The target was a PadR-family DNA-binding transcriptional regulator from Actinomycetes.

Target sequence: MSKRPVNVGEWPEPVPAGPAARLRRELARGTTELAVLSVLASQRRYGYELMKRLGQAGGGVLEIKEGTLYPLLHRLEDAGLITAAWEAEGRSRPRKYYSITPEGRAHLAVLRAEWAALVEAMGHLLDEEPT

Starting binder sequence: MSLEEIVREVFKEKRRRAKEWLIEQIRKILEDESLSDEQKKYKIEMANFKEGGEEDKLDDEEDEILEALRQ

Here is the predicted structure of the unmutated complex.
Amino acid sequence: MSKRPVNVGEWPEPVPAGPAARLRRELARGTTELAVLSVLASQRRYGYELMKRLGQAGGGVLEIKEGTLYPLLHRLEDAGLITAAWEAEGRSRPRKYYSITPEGRAHLAVLRAEWAALVEAMGHLLDEEPT
Amino acid sequence: MSLEEIVREVFKEKRRRAKEWLIEQIRKILEDESLSDEQKKYKIEMANFKEGGEEDKLDDEEDEILEALRQ
Repeated sequence: MSKRPVNVGEWPEPVPAGPAARLRRELARGTTELAVLSVLASQRRYGYELMKRLGQAGGGVLEIKEGTLYPLLHRLEDAGLITAAWEAEGRSRPRKYYSITPEGRAHLAVLRAEWAALVEAMGHLLDEEPT
Repeated sequence: MSLEEIVREVFKEKRRRAKEWLIEQIRKILEDESLSDEQKKYKIEMANFKEGGEEDKLDDEEDEILEALRQ
């Protein structure tokens, strides 16, 4: 069964708005908090490290720029889901490290469950016989 | 001089340029009379976050290169 062509990366000229690009944006917007909390749940990280891990794990789908990441980190800190601290670790310049809180871990568990439910529901819908 | 000293000097200059960029961004933000004080504060915090990220990156890259030279 052939799939429809995606608008991203395979076409001779860019398309300003395509269904694949729009879907990617909507999915990224809905999953960025889940992704950030997941990366911080494994260990505390400074901001550049967090961006790097999101890019590596996401295969380019979860690439997050500073303009998107900073507002999210600020909101998560305000909500008590993460904390931040400056640590030098033998460096002359300290780094700002982000750590997930117990409340953040509880929130992450909810987000993981919602994601799993969505994946299962979509799996059933996508496997239905065409009419 | 030594290869290590050259690497350290190159990265020192890269960090200096990142700080110069931040200072110029702050100057532009403060001169923008269309922004409220709260908007200026937020934009300065964003610029500071970006500069901090660039220096973190440069520190990691320098560490990797210097570690490679010691092997």

All structures and binding effects described here were computed, not measured.

The first step, D60E, improved predicted binding. In the binder's second helix, Asp60 had hydrogen-bonded to target Tyr46 and formed a salt bridge with Arg95. Glu60, one methylene longer, instead lay against target Tyr48 and Lys52, with a hydrogen bond to the first and a salt bridge to the second. Among other adjustments, binder Asp59 picked up Arg95 and Phe49 gained contacts with target Gly47 and Tyr98. The longer reach probably suited this site, and the variant became the parent sequence.

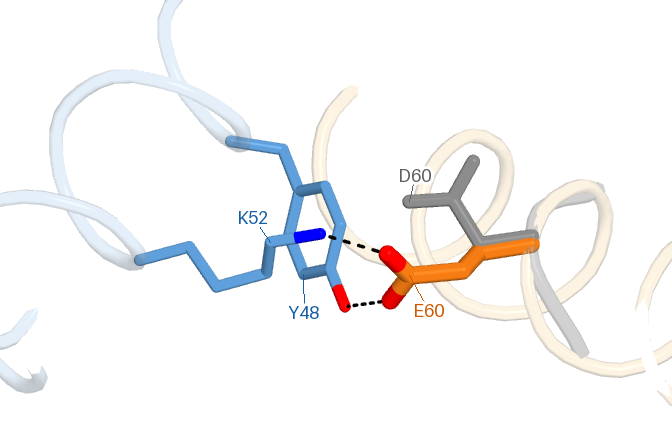
D60E near target Tyr48 and Lys52, with the old binder laid onto the new pose, the old side chain gray, the new one orange and target residues blue. The close-ups each come from a single predicted structure, whose polar contacts are dashed; the description keeps to bonds found in a majority of the models.

K50E+E54Y+D59E+E60K probably left the binder holding the target far less tightly. The model found no reliable pose. Two swaps reversed charges, placing an acid where Lys50 had touched target Glu66 and a base where Glu60 had paired with target Lys52. Repulsion was plausible, but no swap could be singled out.

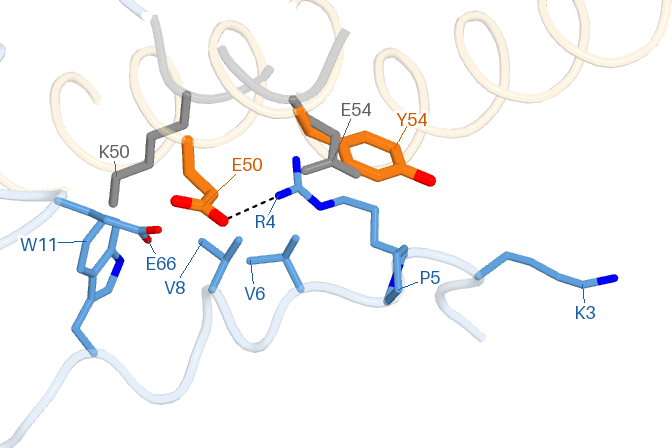
K50E and E54Y, shown with target residues including Arg4, Trp11 and Glu66.

E45K seemed, in the model, to hurt binding severely. Binder Glu45 had rested on target Tyr70 and hydrogen-bonded to it. With lysine, longer and oppositely charged, the binder could not be placed with confidence, so the cause remained uncertain.

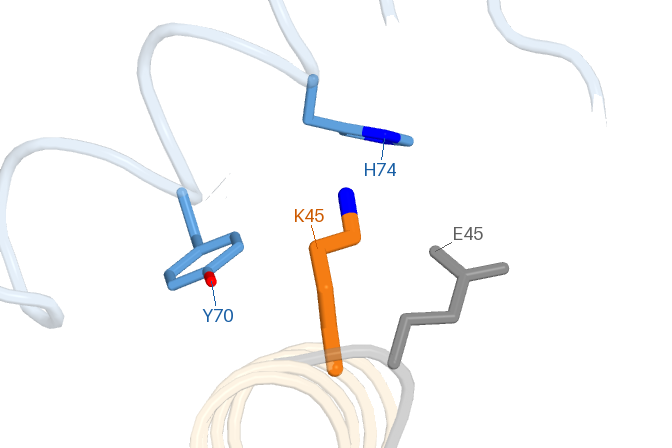
E45K beside target Tyr70 and His74.

E51D underperformed the parent sequence in predicted binding. Neither acid at binder position 51 made lasting contact with the target, yet Asp59 lost its salt bridge to target Arg95 and Glu60 its packing against Lys52. Aspartate favors helices less than glutamate does, so the effect may have passed through the second helix.

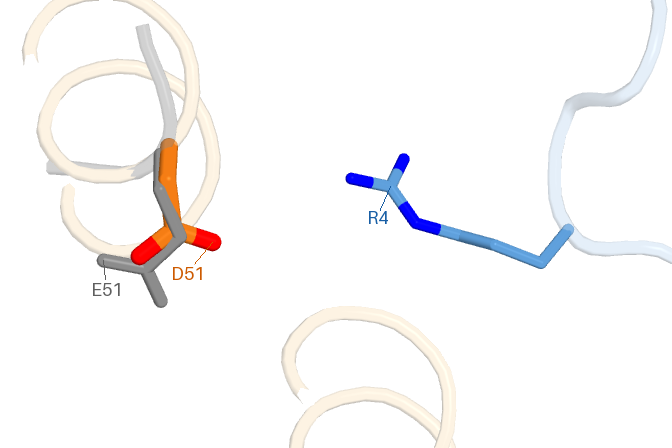
E51D with target Arg4.

For E54N, the model reported greatly impaired binding. No dependable pose emerged, although binder Glu54 had had no stable partner on the target. The contacts did not explain this result.

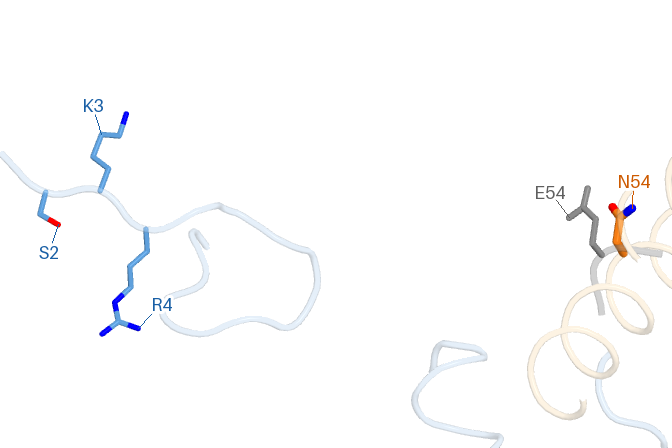
E54N with target Ser2, Lys3 and Arg4.

E45L was expected to make the binder grip far less tightly. Leucine offered a branched hydrocarbon in place of the carboxylate that had bonded to target Tyr70, and the pose became uncertain. Lysine's positive charge therefore could not be the whole difficulty at this position.

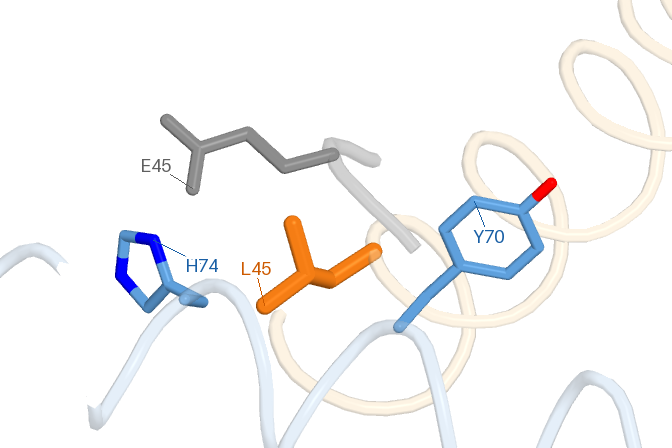
E45L beside target Tyr70 and His74.

K57F appeared very damaging to modelled binding. Binder Lys57 had lain against target Tyr48. Phenylalanine can stack on tyrosine in principle, but no credible complex was obtained, perhaps because a rigid ring fitted poorly where a flexible chain had been.

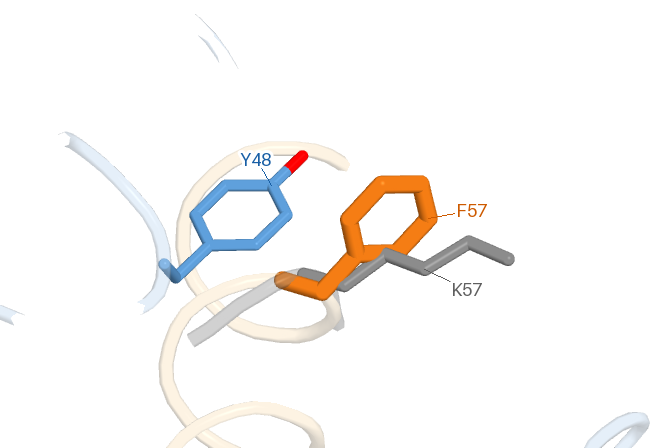
K57F near target Tyr48, with the variant laid onto the earlier design's pose.

K57I fell short of the parent sequence in computed binding. Isoleucine kept the contact with target Tyr48, but binder Glu60 no longer packed against target Lys52. Both hydrophobic replacements thus suggested that lysine's flexibility or charge was useful here.

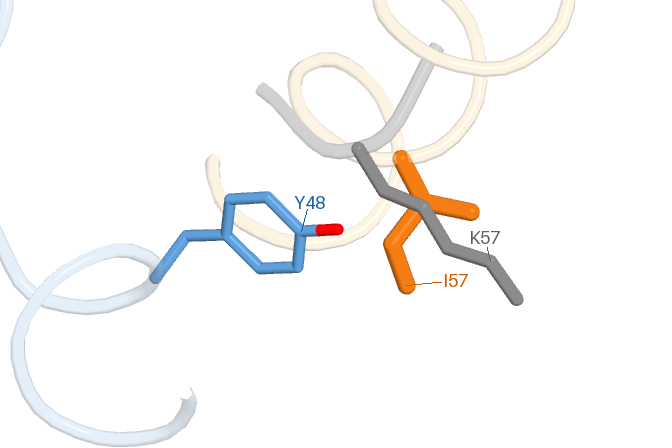
K57I next to target Tyr48.

The prediction for E45R was sharply impaired binding. Arginine can donate hydrogen bonds and lie flat on aromatic rings, but in place of the glutamate facing target Tyr70 it gave no trustworthy pose, as with lysine and leucine.

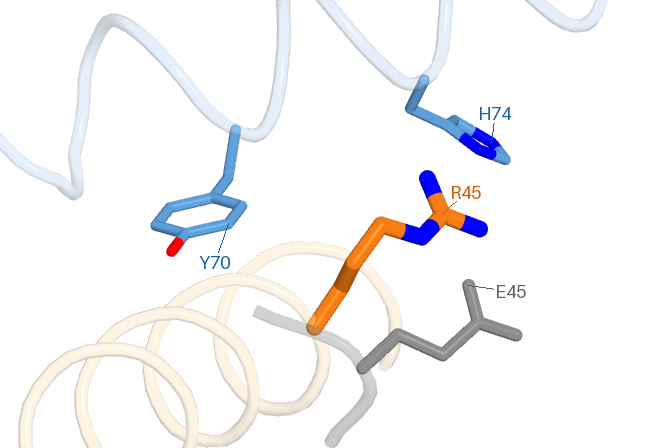
E45R beside target Tyr70 and His74.

E60L probably loosened the binder's hold. Leucine still touched target Tyr48 but could supply neither the hydrogen bond to it nor the salt bridge to Lys52. Glu60 evidently offered more than bulk.

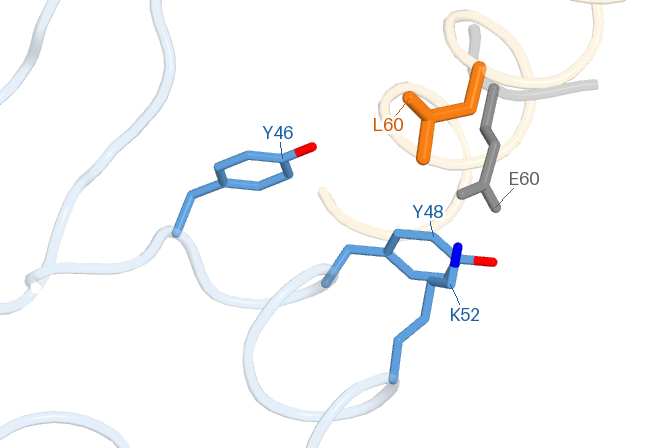
E60L with target Tyr46, Tyr48 and Lys52.

R17V+Y42F+M46F+K50M seemed neutral for predicted binding. Position 17, in the binder's first helix, stayed out of the interface. Phe42 kept the contacts with target Tyr70 and His74 and added Pro71, while Phe46 exchanged Pro71 for Glu66 and Gly67 and remained on Tyr70. Met50 only grazed target Glu66, on which lysine had packed. Gains and losses may have cancelled, and the parent sequence was kept.

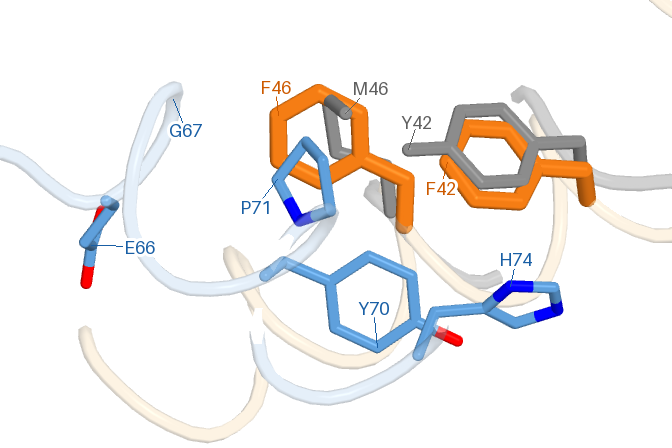
M46F and Y42F with target Glu66, Gly67, Tyr70, Pro71 and His74.

G53N outperformed the parent sequence in the model. Binder Gly53 had scarcely reached target Tyr48. Asparagine packed against both Tyr48 and Glu66 and hydrogen-bonded to the backbone of the former and to the latter. A small amide linking two target helices apparently outweighed the loss of the salt bridge between binder Asp59 and target Arg95. The swap was carried forward.

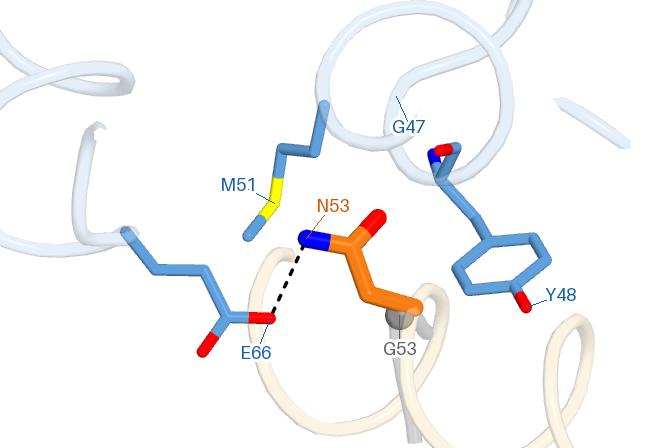
G53N with target Gly47, Tyr48, Met51 and Glu66.

For Y42F+M46Y+G52E+D56S, the calculations indicated improved binding. Binder Phe42 retained tyrosine's contacts with target Tyr70, Pro71 and His74. Binder Tyr46 stayed on Tyr70, traded Pro71 for Glu66 and Gly67, and hydrogen-bonded to the Gly67 backbone, which methionine had not done. Glu52 packed on the target's Trp86, in a strand, whereas glycine had only brushed Arg93.

Ser56 gave up aspartate's salt bridges to target Arg93 and Arg95 but hydrogen-bonded to Arg93 and remained against target Tyr46 and Tyr48. Binder Asp59 regained Arg95. The individual contributions could not be separated, and all four swaps entered the parent sequence.

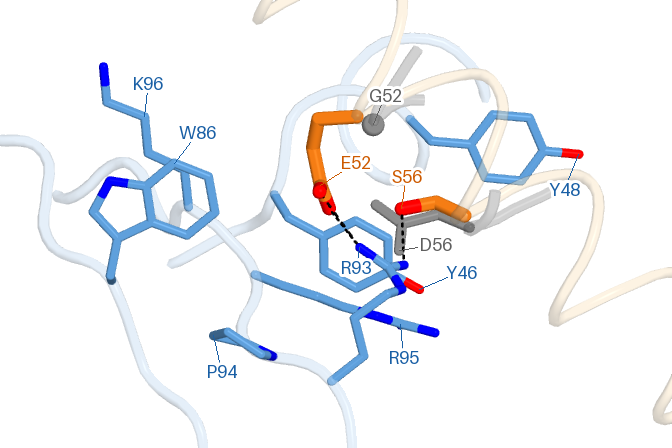
D56S and G52E with target residues including Tyr46, Tyr48, Trp86, Arg93 and Arg95.

E45V+K50M+E55L+E60L was likely to leave the binder much less tightly bound. The new hydrophobic side chains still touched target Tyr70, Glu66, Arg93 and Tyr48, respectively. However, the hydrogen bonds to Tyr70 and Tyr48 and the salt bridges to Arg93 and Lys52 disappeared, and binder Phe42 left target Pro71. E60L had been unfavorable alone and probably contributed.

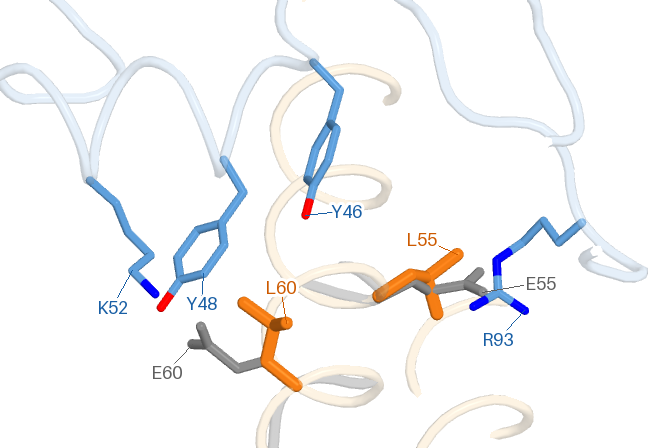
E60L and E55L with target Tyr46, Tyr48, Lys52 and Arg93.

The reversion N53G appeared to hurt predicted binding. The hydrogen bonds to target Tyr48 and Glu66 vanished, the pose moved, and binder Ser56 came away from target Tyr46. This supported the view that Asn53 helped to hold the second helix in place.

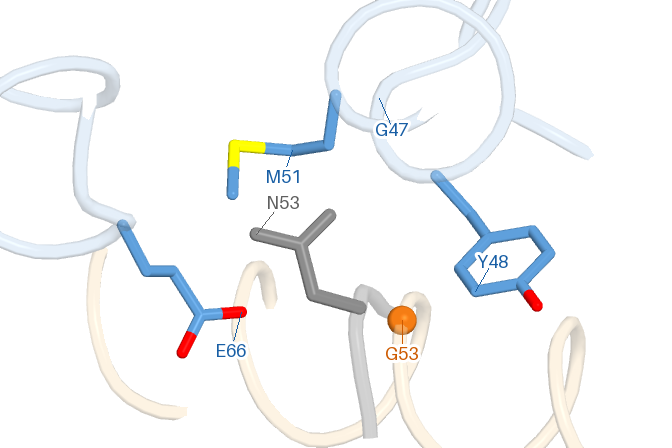
N53G with target Gly47, Tyr48, Met51 and Glu66.

E52K trailed the parent sequence in modelled binding. Lysine still packed on target Trp86, and binder Arg15 came into contact with target Arg93. However, binder Glu55 lost its packing and salt bridge with Arg93, and Phe49 lost target Leu69. A positive charge may have been unwelcome near the basic stretch of target Arg93, Arg95 and Lys96.

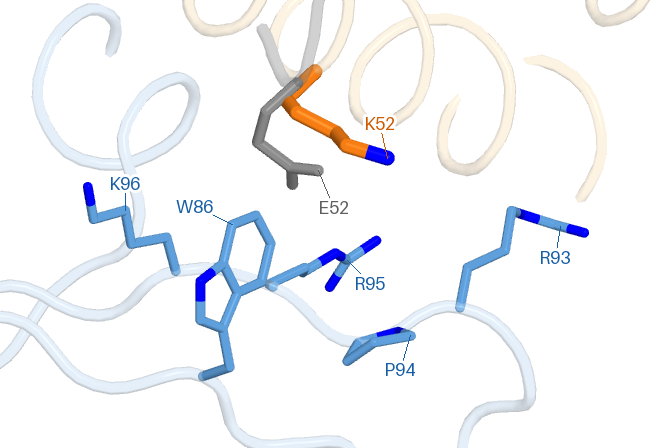
E52K with target Trp86, Arg93, Pro94, Arg95 and Lys96.

For Y46W+F49W+K50R+D59A, the model returned impaired binding. Binder Trp46 lacked the hydrogen bond to target Gly67. Trp49 reached target Trp86 and Lys96 and hydrogen-bonded to Tyr98, but lost Leu73. Arg50 formed a salt bridge with target Glu66, whereas Ala59 forfeited those with Arg93 and Arg95. The binder shifted, bringing its Asn48 and Glu51 to Arg93 and taking Glu45 off Tyr70. The larger rings may have displaced the helix, though their effect was not isolated.

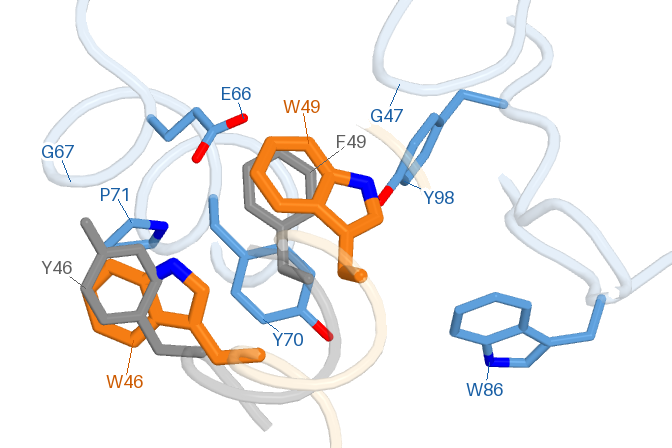
F49W and Y46W with target residues including Gly67, Tyr70, Trp86 and Tyr98.

E45G probably made the binder hold the target more tightly. Glycine gave up the hydrogen bond and nearly all contact with target Tyr70, and no new contact accounted for the gain. The bond was therefore dispensable in this background. Since lysine, leucine and arginine had fared badly in an earlier parent sequence, room beside Tyr70 may have mattered more than an interaction with it. The swap was retained.

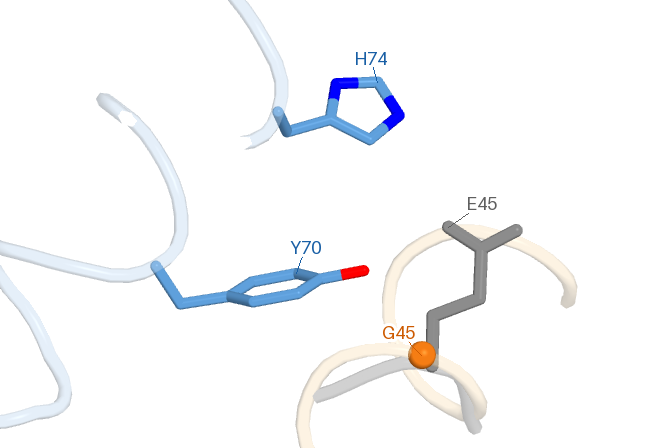
E45G beside target Tyr70 and His74.

K50R seemed to make little difference to computed binding. Arginine kept lysine's packing on target Glu66 and added a salt bridge, whose benefit may have been offset by the cost of shedding water. The parent sequence was unchanged.

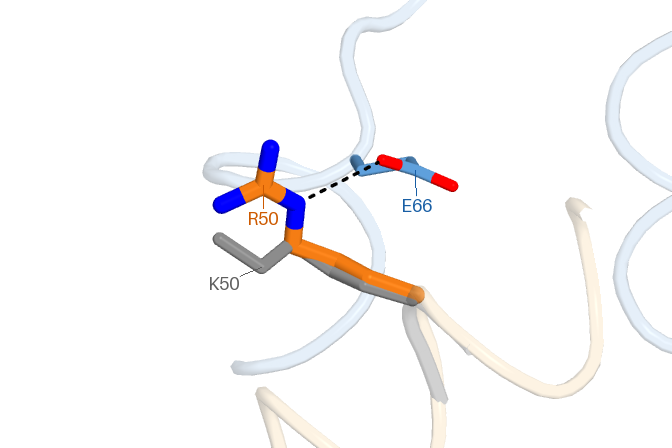
K50R next to target Glu66.

The best design carried Y42F+E45G+M46Y+G52E+G53N+D56S+D60E. It was predicted to bind far better than the starting binder, with a confidently modelled interface.

Final binder sequence: MSLEEIVREVFKEKRRRAKEWLIEQIRKILEDESLSDEQKKFKIGYANFKEENEESKLDEEEDEILEALRQ

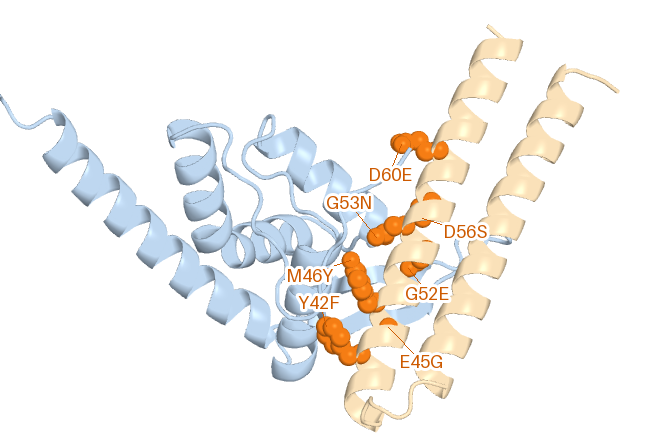
The whole final complex, with the target pale blue, the binder pale orange and side chains that differ from the start as orange spheres.

Overall, the predictions favored a binder whose second helix was aromatic along one stretch and polar along the next. Binder Phe42, Tyr46 and Phe49 covered the target helix around Tyr70, with Tyr46 bonding to the Gly67 backbone and Phe49 reaching Leu69, Leu73 and Tyr98. Glycine was the preferred residue at position 45, and lysine and arginine served equally at 50, opposite target Glu66.

In the polar stretch, the model favored asparagine at binder position 53 to link target Tyr48 and Glu66, lysine at 57 against Tyr48, and glutamate at 60 to reach Tyr48 and Lys52. Binder Glu52 rested on target Trp86, while Glu55 and Ser56 engaged Arg93 and Asp59 paired with both Arg93 and Arg95. The predictions argued against lysine, arginine or leucine at 45, lysine at 52, glycine at 53 and hydrophobic residues at 57 or 60. They also disfavored shortening Glu51 to aspartate or Glu54 to asparagine, although neither glutamate made steady contact with the target.